# Shaping a nanobody against an excisionase-family DNA-binding domain

The target is a DNA-binding domain-containing protein of the excisionase family from Lachnospiraceae, possibly a single domain of it.

Target sequence: MEQIKDFEPDEIPIWNKFMLTKQKASAYSHIGLNKLEELLRNPTCTFVLYVGKKKLIKRTEFEKYILDNVEI

Starting nanobody: QVQLVESGGGSVQAGGSLRLSCAASGVTISDYVMGWFRQAPGKQREFVAAIIGPNDETYYADSVKGRFTITRDNAKNTMYLQMDSLKPEDTAVYYCNAQGVDDDDGDENYWGQGTQVTVSS

Backbone model:
């Protein structure tokens, strides 16, 4: 029987191809967590996605934001 | 006591259709990234589809785009995969997945036991 991991620090679920957590987005972009949270709460934010009470970051939209708004 | 129970698998000829269901208990599926994965014997598990967020945004692997449709019914706590235009290459065990969405819950990763889909040429 092939064993399937229930926990993986690296991105086994491929949906991480499409989405980032705040921690991963902060590490990826070098934007501090406090600044990132400020960006996510902005009503004009293009890259936030709410799942229940929690927030995810749309990878493609976040990358566009970084390219357009360098030097955060 | 999280349970994800897949059903609807079976055998079908190429060009046919199947509809998979994933009934969840112990989690509220609207709080998770819900997805379908599949694994053929001797191959790595691969992503098929995901459904996310209050507007049910959907994402598909290129190999199934246009043929498969992921939906969910949050009131029934159940996710579905409609599989049309099936090919022998779609033969696999299909797994329902629920993945936590923030850093405190990001290690939550629940899998069903899988349901076999077999597509004959």
């Amino acid at each position: 029987m092939e064993q399937i991991k229930d926990f993986e620090p690296d991105e086994i679920p491929i949906w991480n191809k499409f989405m980032l957590t705040k921690q991963k987005a902060s590490a990826y972009s070098h934007i501090g967590l406090n600044k990132l949270e400020e960006l996510l709460r902005n009503p004009t934010c293009t890259f936030v996605l709410y799942v229940g009470k929690k927030k995810l970051i749309k990878r493609t939209e976040f990358e566009k934001y970084i390219l357009d708004n360098v030097e955060i | 006591q999280v349970q994800l129970v897949e059903s609807g698998g079976g055998s079908v000829q190429a060009g046919g259709s199947l509809r998979l269901s994933c009934a969840a208990s112990g989690v509220t599926i609207s709080d998770y990234v819900m997805g379908w994965f599949r694994q053929a014997p001797g191959k790595q598990r691969e992503f098929v589809a995901a459904i996310i967020g209050p507007n049910d945004e959907t994402y598909y692997a290129d190999s199934v785009k246009g043929r498969f449709t992921i939906t969910r019914d949050n009131a029934k706590n159940t996710m579905y995969l409609q599989m049309d235009s099936l090919k022998p290459e779609d033969t696999a065990v299909y797994y329902c997945n629920a993945q936590g969405v923030d850093d405190d819950d990001g290690d939550e990763n629940y899998w069903g036991q899988g349901t076999q889909v077999t597509v004959s040429s």

The site combines helical residues, including Ile14, Trp15, Phe18 and Gln23, with strand residues Leu49 to Val51, Lys54 and Leu56, and loop residues such as Ile12, Met19, Thr21 and Gly52. Numbering runs sequentially along each chain, without an antibody scheme.

All structures and binding effects here came from calculation, not experiment. Each mutant carried changes to the nanobody and was compared with the reference, the best design up to that point. The first reference, the starting nanobody, had no reliable bound position.

## The strand edge and its surroundings

Changing proline 54 to aspartate in CDR2 increased predicted affinity. Asp54 lay against the target's Tyr50, formed a backbone-to-backbone hydrogen bond with it, and also bonded to the backbone of target Gly52. Unlike proline, aspartate has a backbone NH and a polar side chain, which probably suited this strand edge. The mutant became the reference.

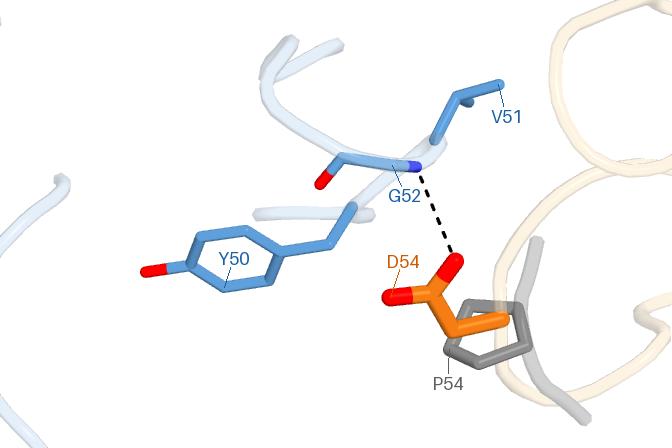
Proline 54 to aspartate beside target Tyr50, Val51 and Gly52, with the old side chain gray, the new one orange and target residues blue. Only one of the repeated predictions is pictured each time, with dashes for its possible hydrogen bonds; the discussion ignores those that don't recur across predictions.

With aspartate 54 to tryptophan and tyrosine 59 to leucine, predicted affinity decreased. The reference had used Asp54 at the strand and Tyr59 against the target's Phe18 and Met19, whereas the mutant could not be placed reliably. Either substitution could have been responsible.

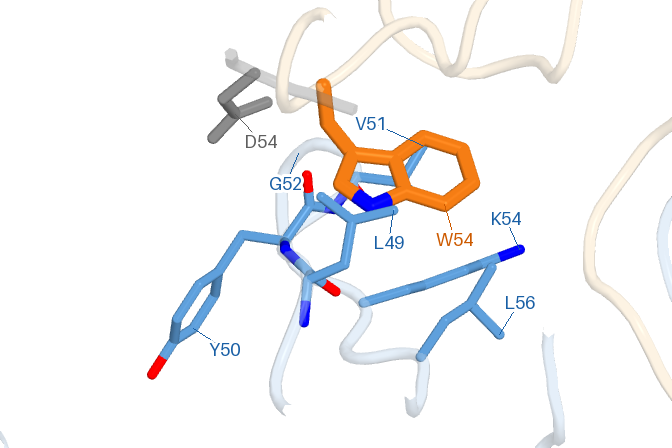
Aspartate 54 to tryptophan, laid onto the reference pose near target Tyr50, Val51 and Gly52.

Tyrosine 32 to serine in CDR1, with glutamine 99 to arginine in CDR3, also decreased predicted affinity. No dependable complex emerged. Tyr32 had only grazed the target's Val51, but Gln99 had packed against and hydrogen-bonded to target Trp15, an arrangement that the longer, charged arginine may not have preserved.

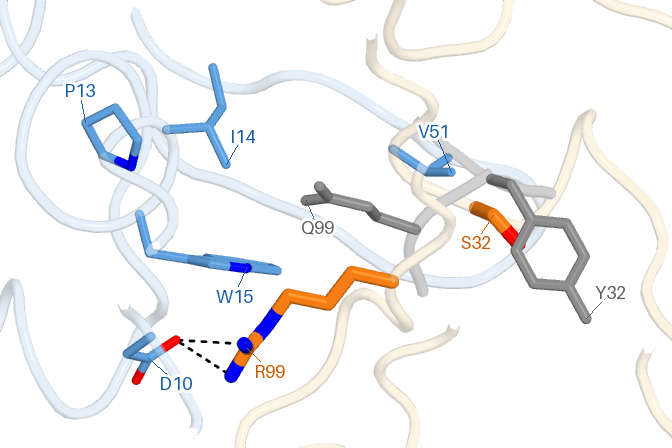
Glutamine 99 to arginine and tyrosine 32 to serine, with target Trp15 and Val51.

Tyrosine 32 to phenylalanine alone left predicted affinity essentially unchanged. The nanobody shifted, but the ring still brushed the target's Val51, suggesting that the hydroxyl contributed little. The reference kept tyrosine.

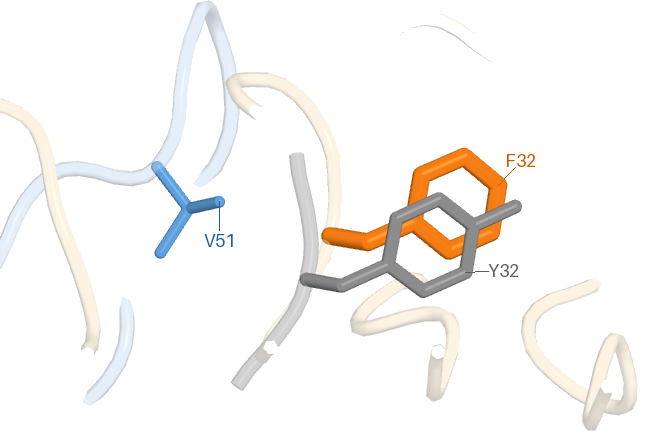
Tyrosine 32 to phenylalanine beside target Val51.

Aspartate 54 to lysine and glycine 100 to glutamine together decreased predicted affinity. The binding mode became uncertain. One change reversed the charge at the strand edge, and the other added bulk where glycine had skimmed the target's Trp15; their effects could not be separated.

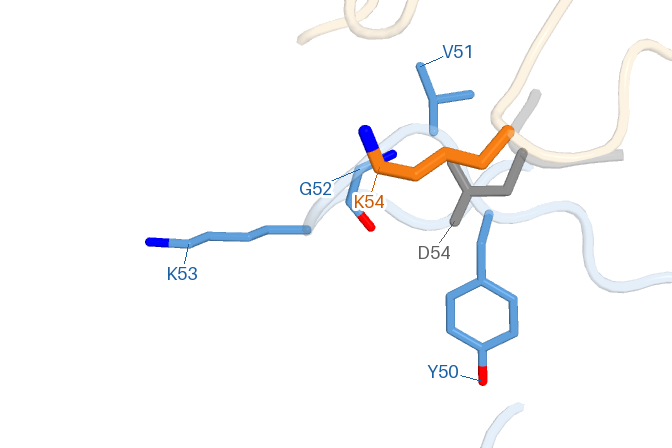
Aspartate 54 to lysine, laid onto the reference pose near target Tyr50, Gly52 and Lys53.

## Around the target's Trp15

Valine 33 to isoleucine in CDR1 made no appreciable difference to predicted affinity. Both side chains rested on the target's Trp15. The nanobody moved and its Glu57 reached target Leu49, but the reference was retained.

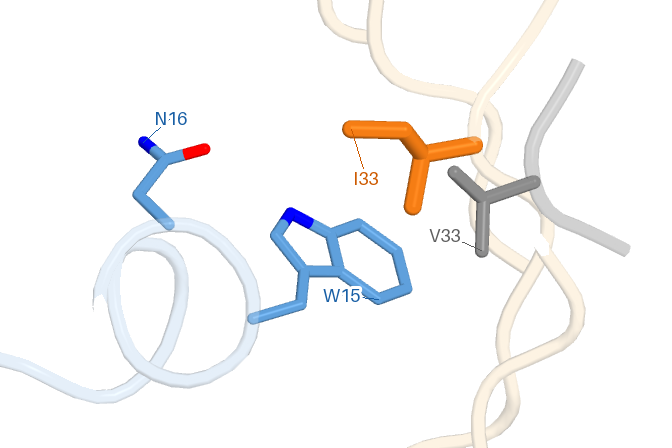
Valine 33 to isoleucine near target Trp15 and Asn16.

When valine 33 to isoleucine was combined with glutamine 99 to threonine, predicted affinity increased. Thr99 kept the packing and hydrogen bond to the target's Trp15, while Ile33 now also reached target Leu56. In the shifted complex, the nanobody's Phe37, Phe47 and Ala50 closed on Trp15, although its Asp103 left target Thr21.

Since Ile33 alone had been neutral, the gain pointed to Thr99 or to the pairing. The shorter polar side chain may have let the indole ring settle deeper among hydrophobic neighbours. Both changes entered the reference.

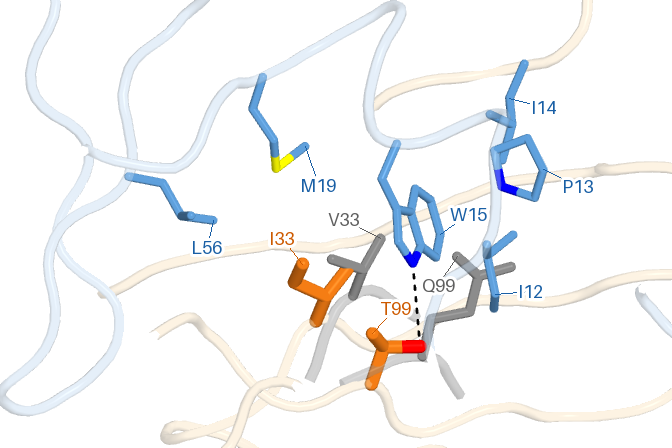
Glutamine 99 to threonine and valine 33 to isoleucine, with target Trp15, Met19 and Leu56.

## The acidic CDR3 loop and its neighbours

Returning aspartate 54 to proline, alongside glycine 106 to alanine, decreased predicted affinity. Proline still touched the target's Tyr50 but lost the hydrogen bonds at the strand, consistent with its missing NH and carboxylate. The salt bridge between the nanobody's Asp105 and target Lys54 also disappeared. New contacts from Ala106, Glu108 and Asn109 to the target's N-terminal segment did not compensate.

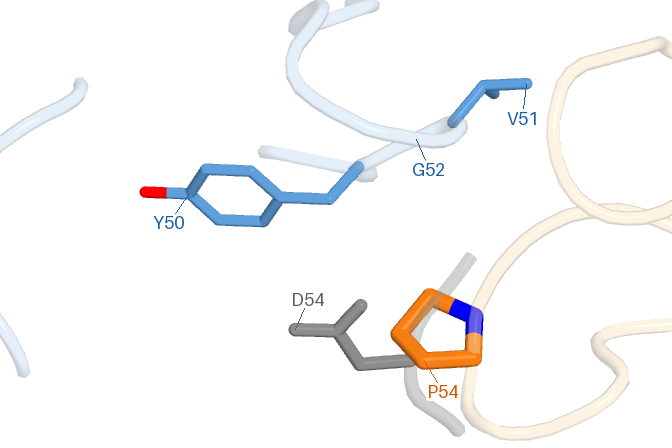
Aspartate 54 to proline beside target Tyr50, Val51 and Gly52.

Predicted affinity decreased with glycine 53 to serine and aspartate 103 to histidine. Gly53 had lightly touched the target's Leu49 to Val51, whereas serine made no lasting contact, and His103 only grazed target Lys54, against which aspartate had packed. The nanobody's Ser30 gained a backbone bond to target Gly52, but its Asp54 lost the one to Tyr50 and its Asp105 lost the salt bridge.

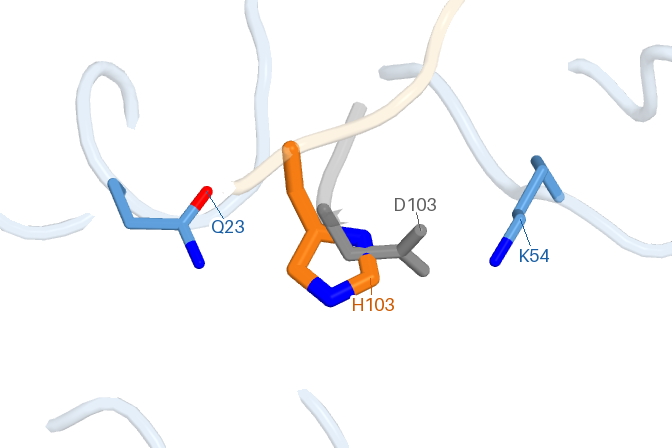
Aspartate 103 to histidine near target Gln23 and Lys54.

Threonine 99 to valine with aspartate 102 to leucine decreased predicted affinity. The mutant had no well-defined position. Valine resembles threonine in shape but lacks the hydroxyl, which may have mattered beside the target's Trp15. However, leucine also replaced an acid that had lain against target Thr21, so the cause remained open.

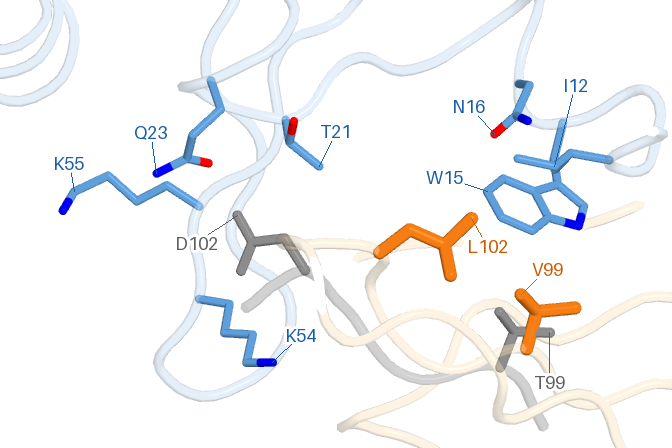
Aspartate 102 to leucine and threonine 99 to valine, with target Trp15, Thr21 and Lys54.

A decrease in predicted affinity also followed tyrosine 32 to asparagine and aspartate 107 to glycine. Position 32 still brushed the target's Val51, and position 107 had no steady partner before or after, so direct contacts explained little. The Asp105 bridge to target Lys54 was lost, perhaps because glycine loosened the loop.

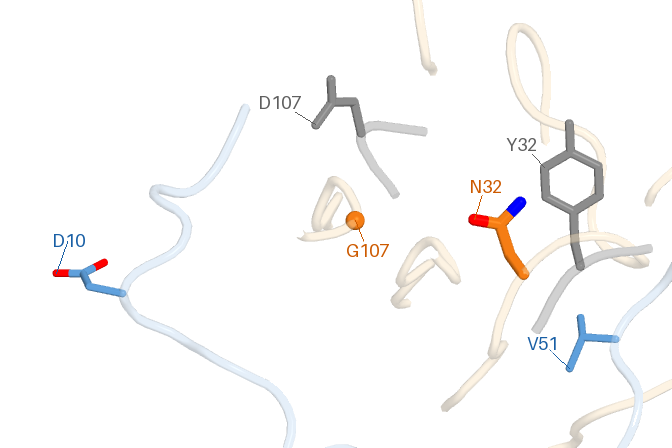
Aspartate 107 to glycine and tyrosine 32 to asparagine, with target Asp10 and Val51.

## The strand edge and the Phe18 patch

Tyrosine 32 to serine with aspartate 54 to tyrosine decreased predicted affinity sharply. No credible complex remained. As with tryptophan earlier, a large ring may have fitted poorly beside the target's Tyr50 and Gly52, though Ser32 had also appeared in an earlier weaker mutant.

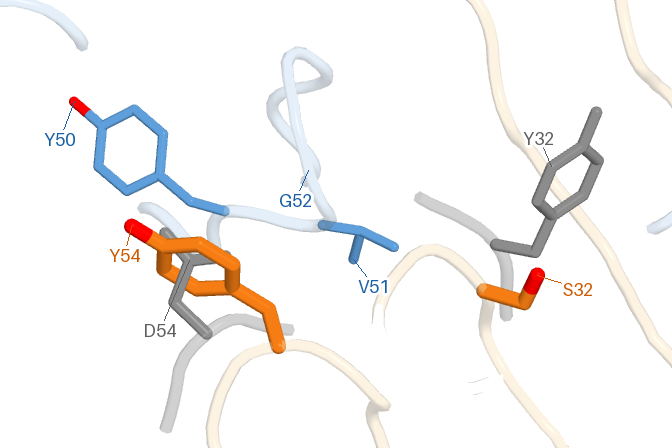
Aspartate 54 to tyrosine and tyrosine 32 to serine near target Tyr50, Val51 and Gly52.

Aspartate 54 to serine and threonine 99 to glutamate produced a large decrease in predicted affinity. The nanobody's placement was again unresolved. Serine removed the carboxylate at the strand, while glutamate brought charge into the largely hydrophobic surroundings of target Trp15; either could have been costly.

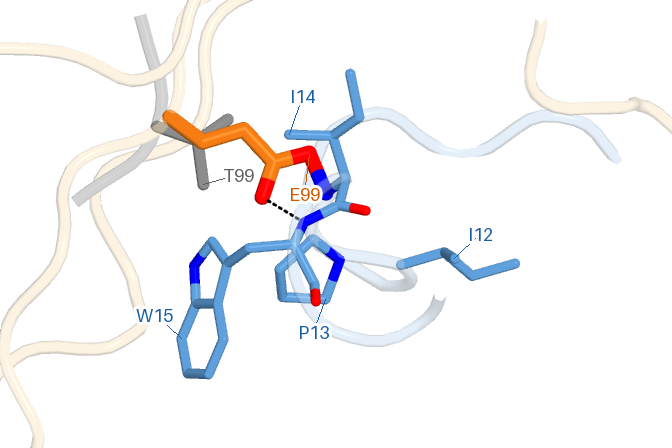
Threonine 99 to glutamate near target Ile12, Ile14 and Trp15.

Predicted affinity decreased steeply with serine 30 to asparagine and tyrosine 59 to aspartate. The mutant found no convincing fit. Ser30 had only skimmed the target's Val51 and Gly52, whereas Tyr59 had packed on target Phe18. Exchanging that aromatic contact for a short acid was a plausible, though unisolated, cause.

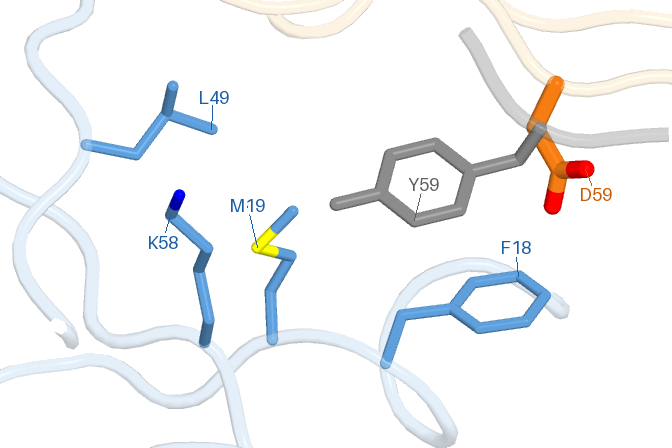
Tyrosine 59 to aspartate near target Phe18, Met19 and Leu49.

Tyrosine 32 to phenylalanine with glycine 53 to lysine greatly decreased predicted affinity. The complex could not be modelled with confidence. Phe32 had been neutral in an earlier reference, so suspicion fell on lysine. Together with the serine mutant, this suggested little room for a side chain against the target's Leu49 to Val51.

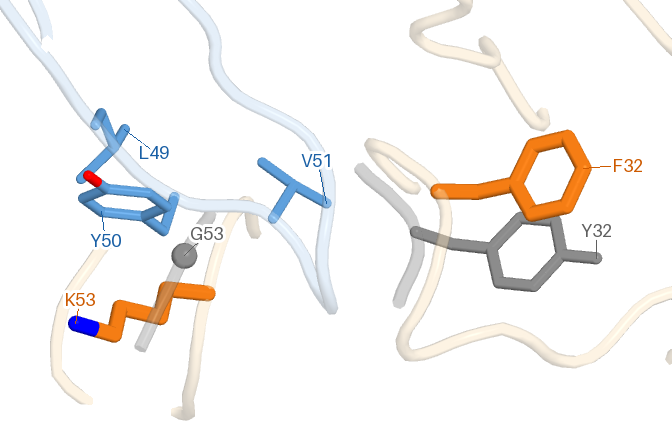
Glycine 53 to lysine and tyrosine 32 to phenylalanine beside target Leu49, Tyr50 and Val51.

## Between Trp15 and the strands

Threonine 99 to tryptophan and glycine 106 to lysine decreased predicted affinity. Trp99 still packed on the target's Trp15 but no longer hydrogen-bonded to it. Lys106 found no steady partner, and neighbouring Asp105 lost its bridge to target Lys54.

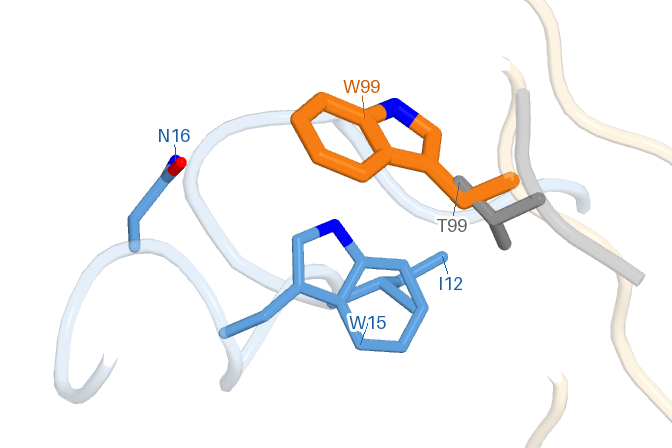
Threonine 99 to tryptophan near target Ile12, Trp15 and Asn16.

Isoleucine 52 to threonine with valine 101 to leucine increased predicted affinity substantially. Ile52 had packed on the target's Met19 and Leu49, whereas threonine touched them and Val51 only lightly. Val101 had contacted target Val51, Lys54 and Leu56; leucine kept Leu56 and reached Trp15. The nanobody's Asp103 returned to target Thr21 and hydrogen-bonded to the backbone of Lys22 and Gln23.

Ile33 lost target Leu56, Glu57 lost Leu49, and Asp54 lost its bond to Gly52. Fuller enclosure of Trp15 and a better-anchored CDR3 may have outweighed these losses, but neither change was tested alone. Both were kept.

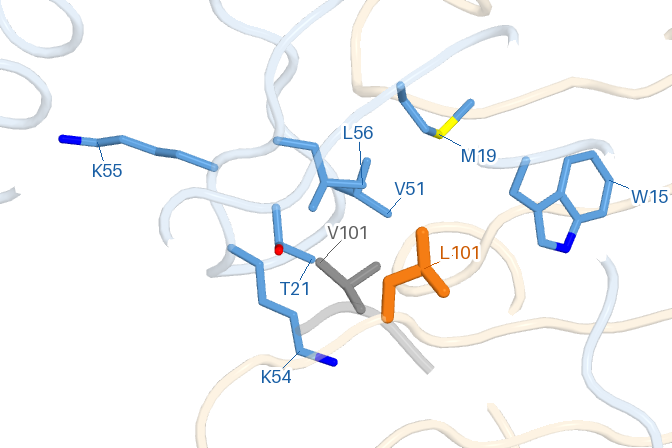
Valine 101 to leucine among target Trp15, Val51, Lys54 and Leu56.

## What the target wants from a binder

This last mutant was the best overall, carrying Ile33, Thr52, Asp54, Thr99 and Leu101. Its predicted affinity was far above that of the start, although the modelled interface was only moderately certain.

Final nanobody: QVQLVESGGGSVQAGGSLRLSCAASGVTISDYIMGWFRQAPGKQREFVAAITGDNDETYYADSVKGRFTITRDNAKNTMYLQMDSLKPEDTAVYYCNATGLDDDDGDENYWGQGTQVTVSS

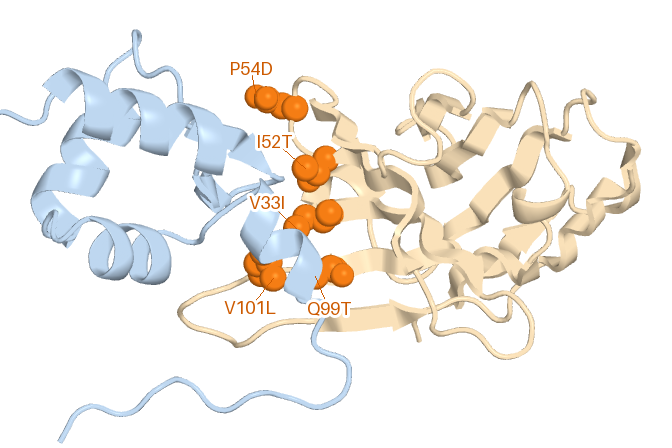
The final complex, with the target pale blue, the nanobody pale orange and side chains that differ from the start as orange spheres.

The predictions favor a hydrophobic cradle for the target's Trp15, built from the nanobody's Ile33, Phe37, Phe47, Ala50 and Leu101, with small, polar Thr99 supplying a hydrogen bond. Aromatic residues extend it: Phe47 and Tyr59 cover target Phe18, while Phe37 and Trp111 cover target Ile12.

At the strand, they favor a close backbone approach, with glycine at nanobody position 53, Asp54 bonded to target Tyr50, and Ser30 bonded to target Gly52. In CDR3, they favor Asp102 against target Lys54 and Asp103 bonded along target Thr21 to Gln23.

The changes to avoid, judged mostly from paired substitutions, are proline or bulky residues at nanobody position 54, added side chains at 53, charged or purely hydrophobic residues at 99, and loss of the aromatic ring at 59.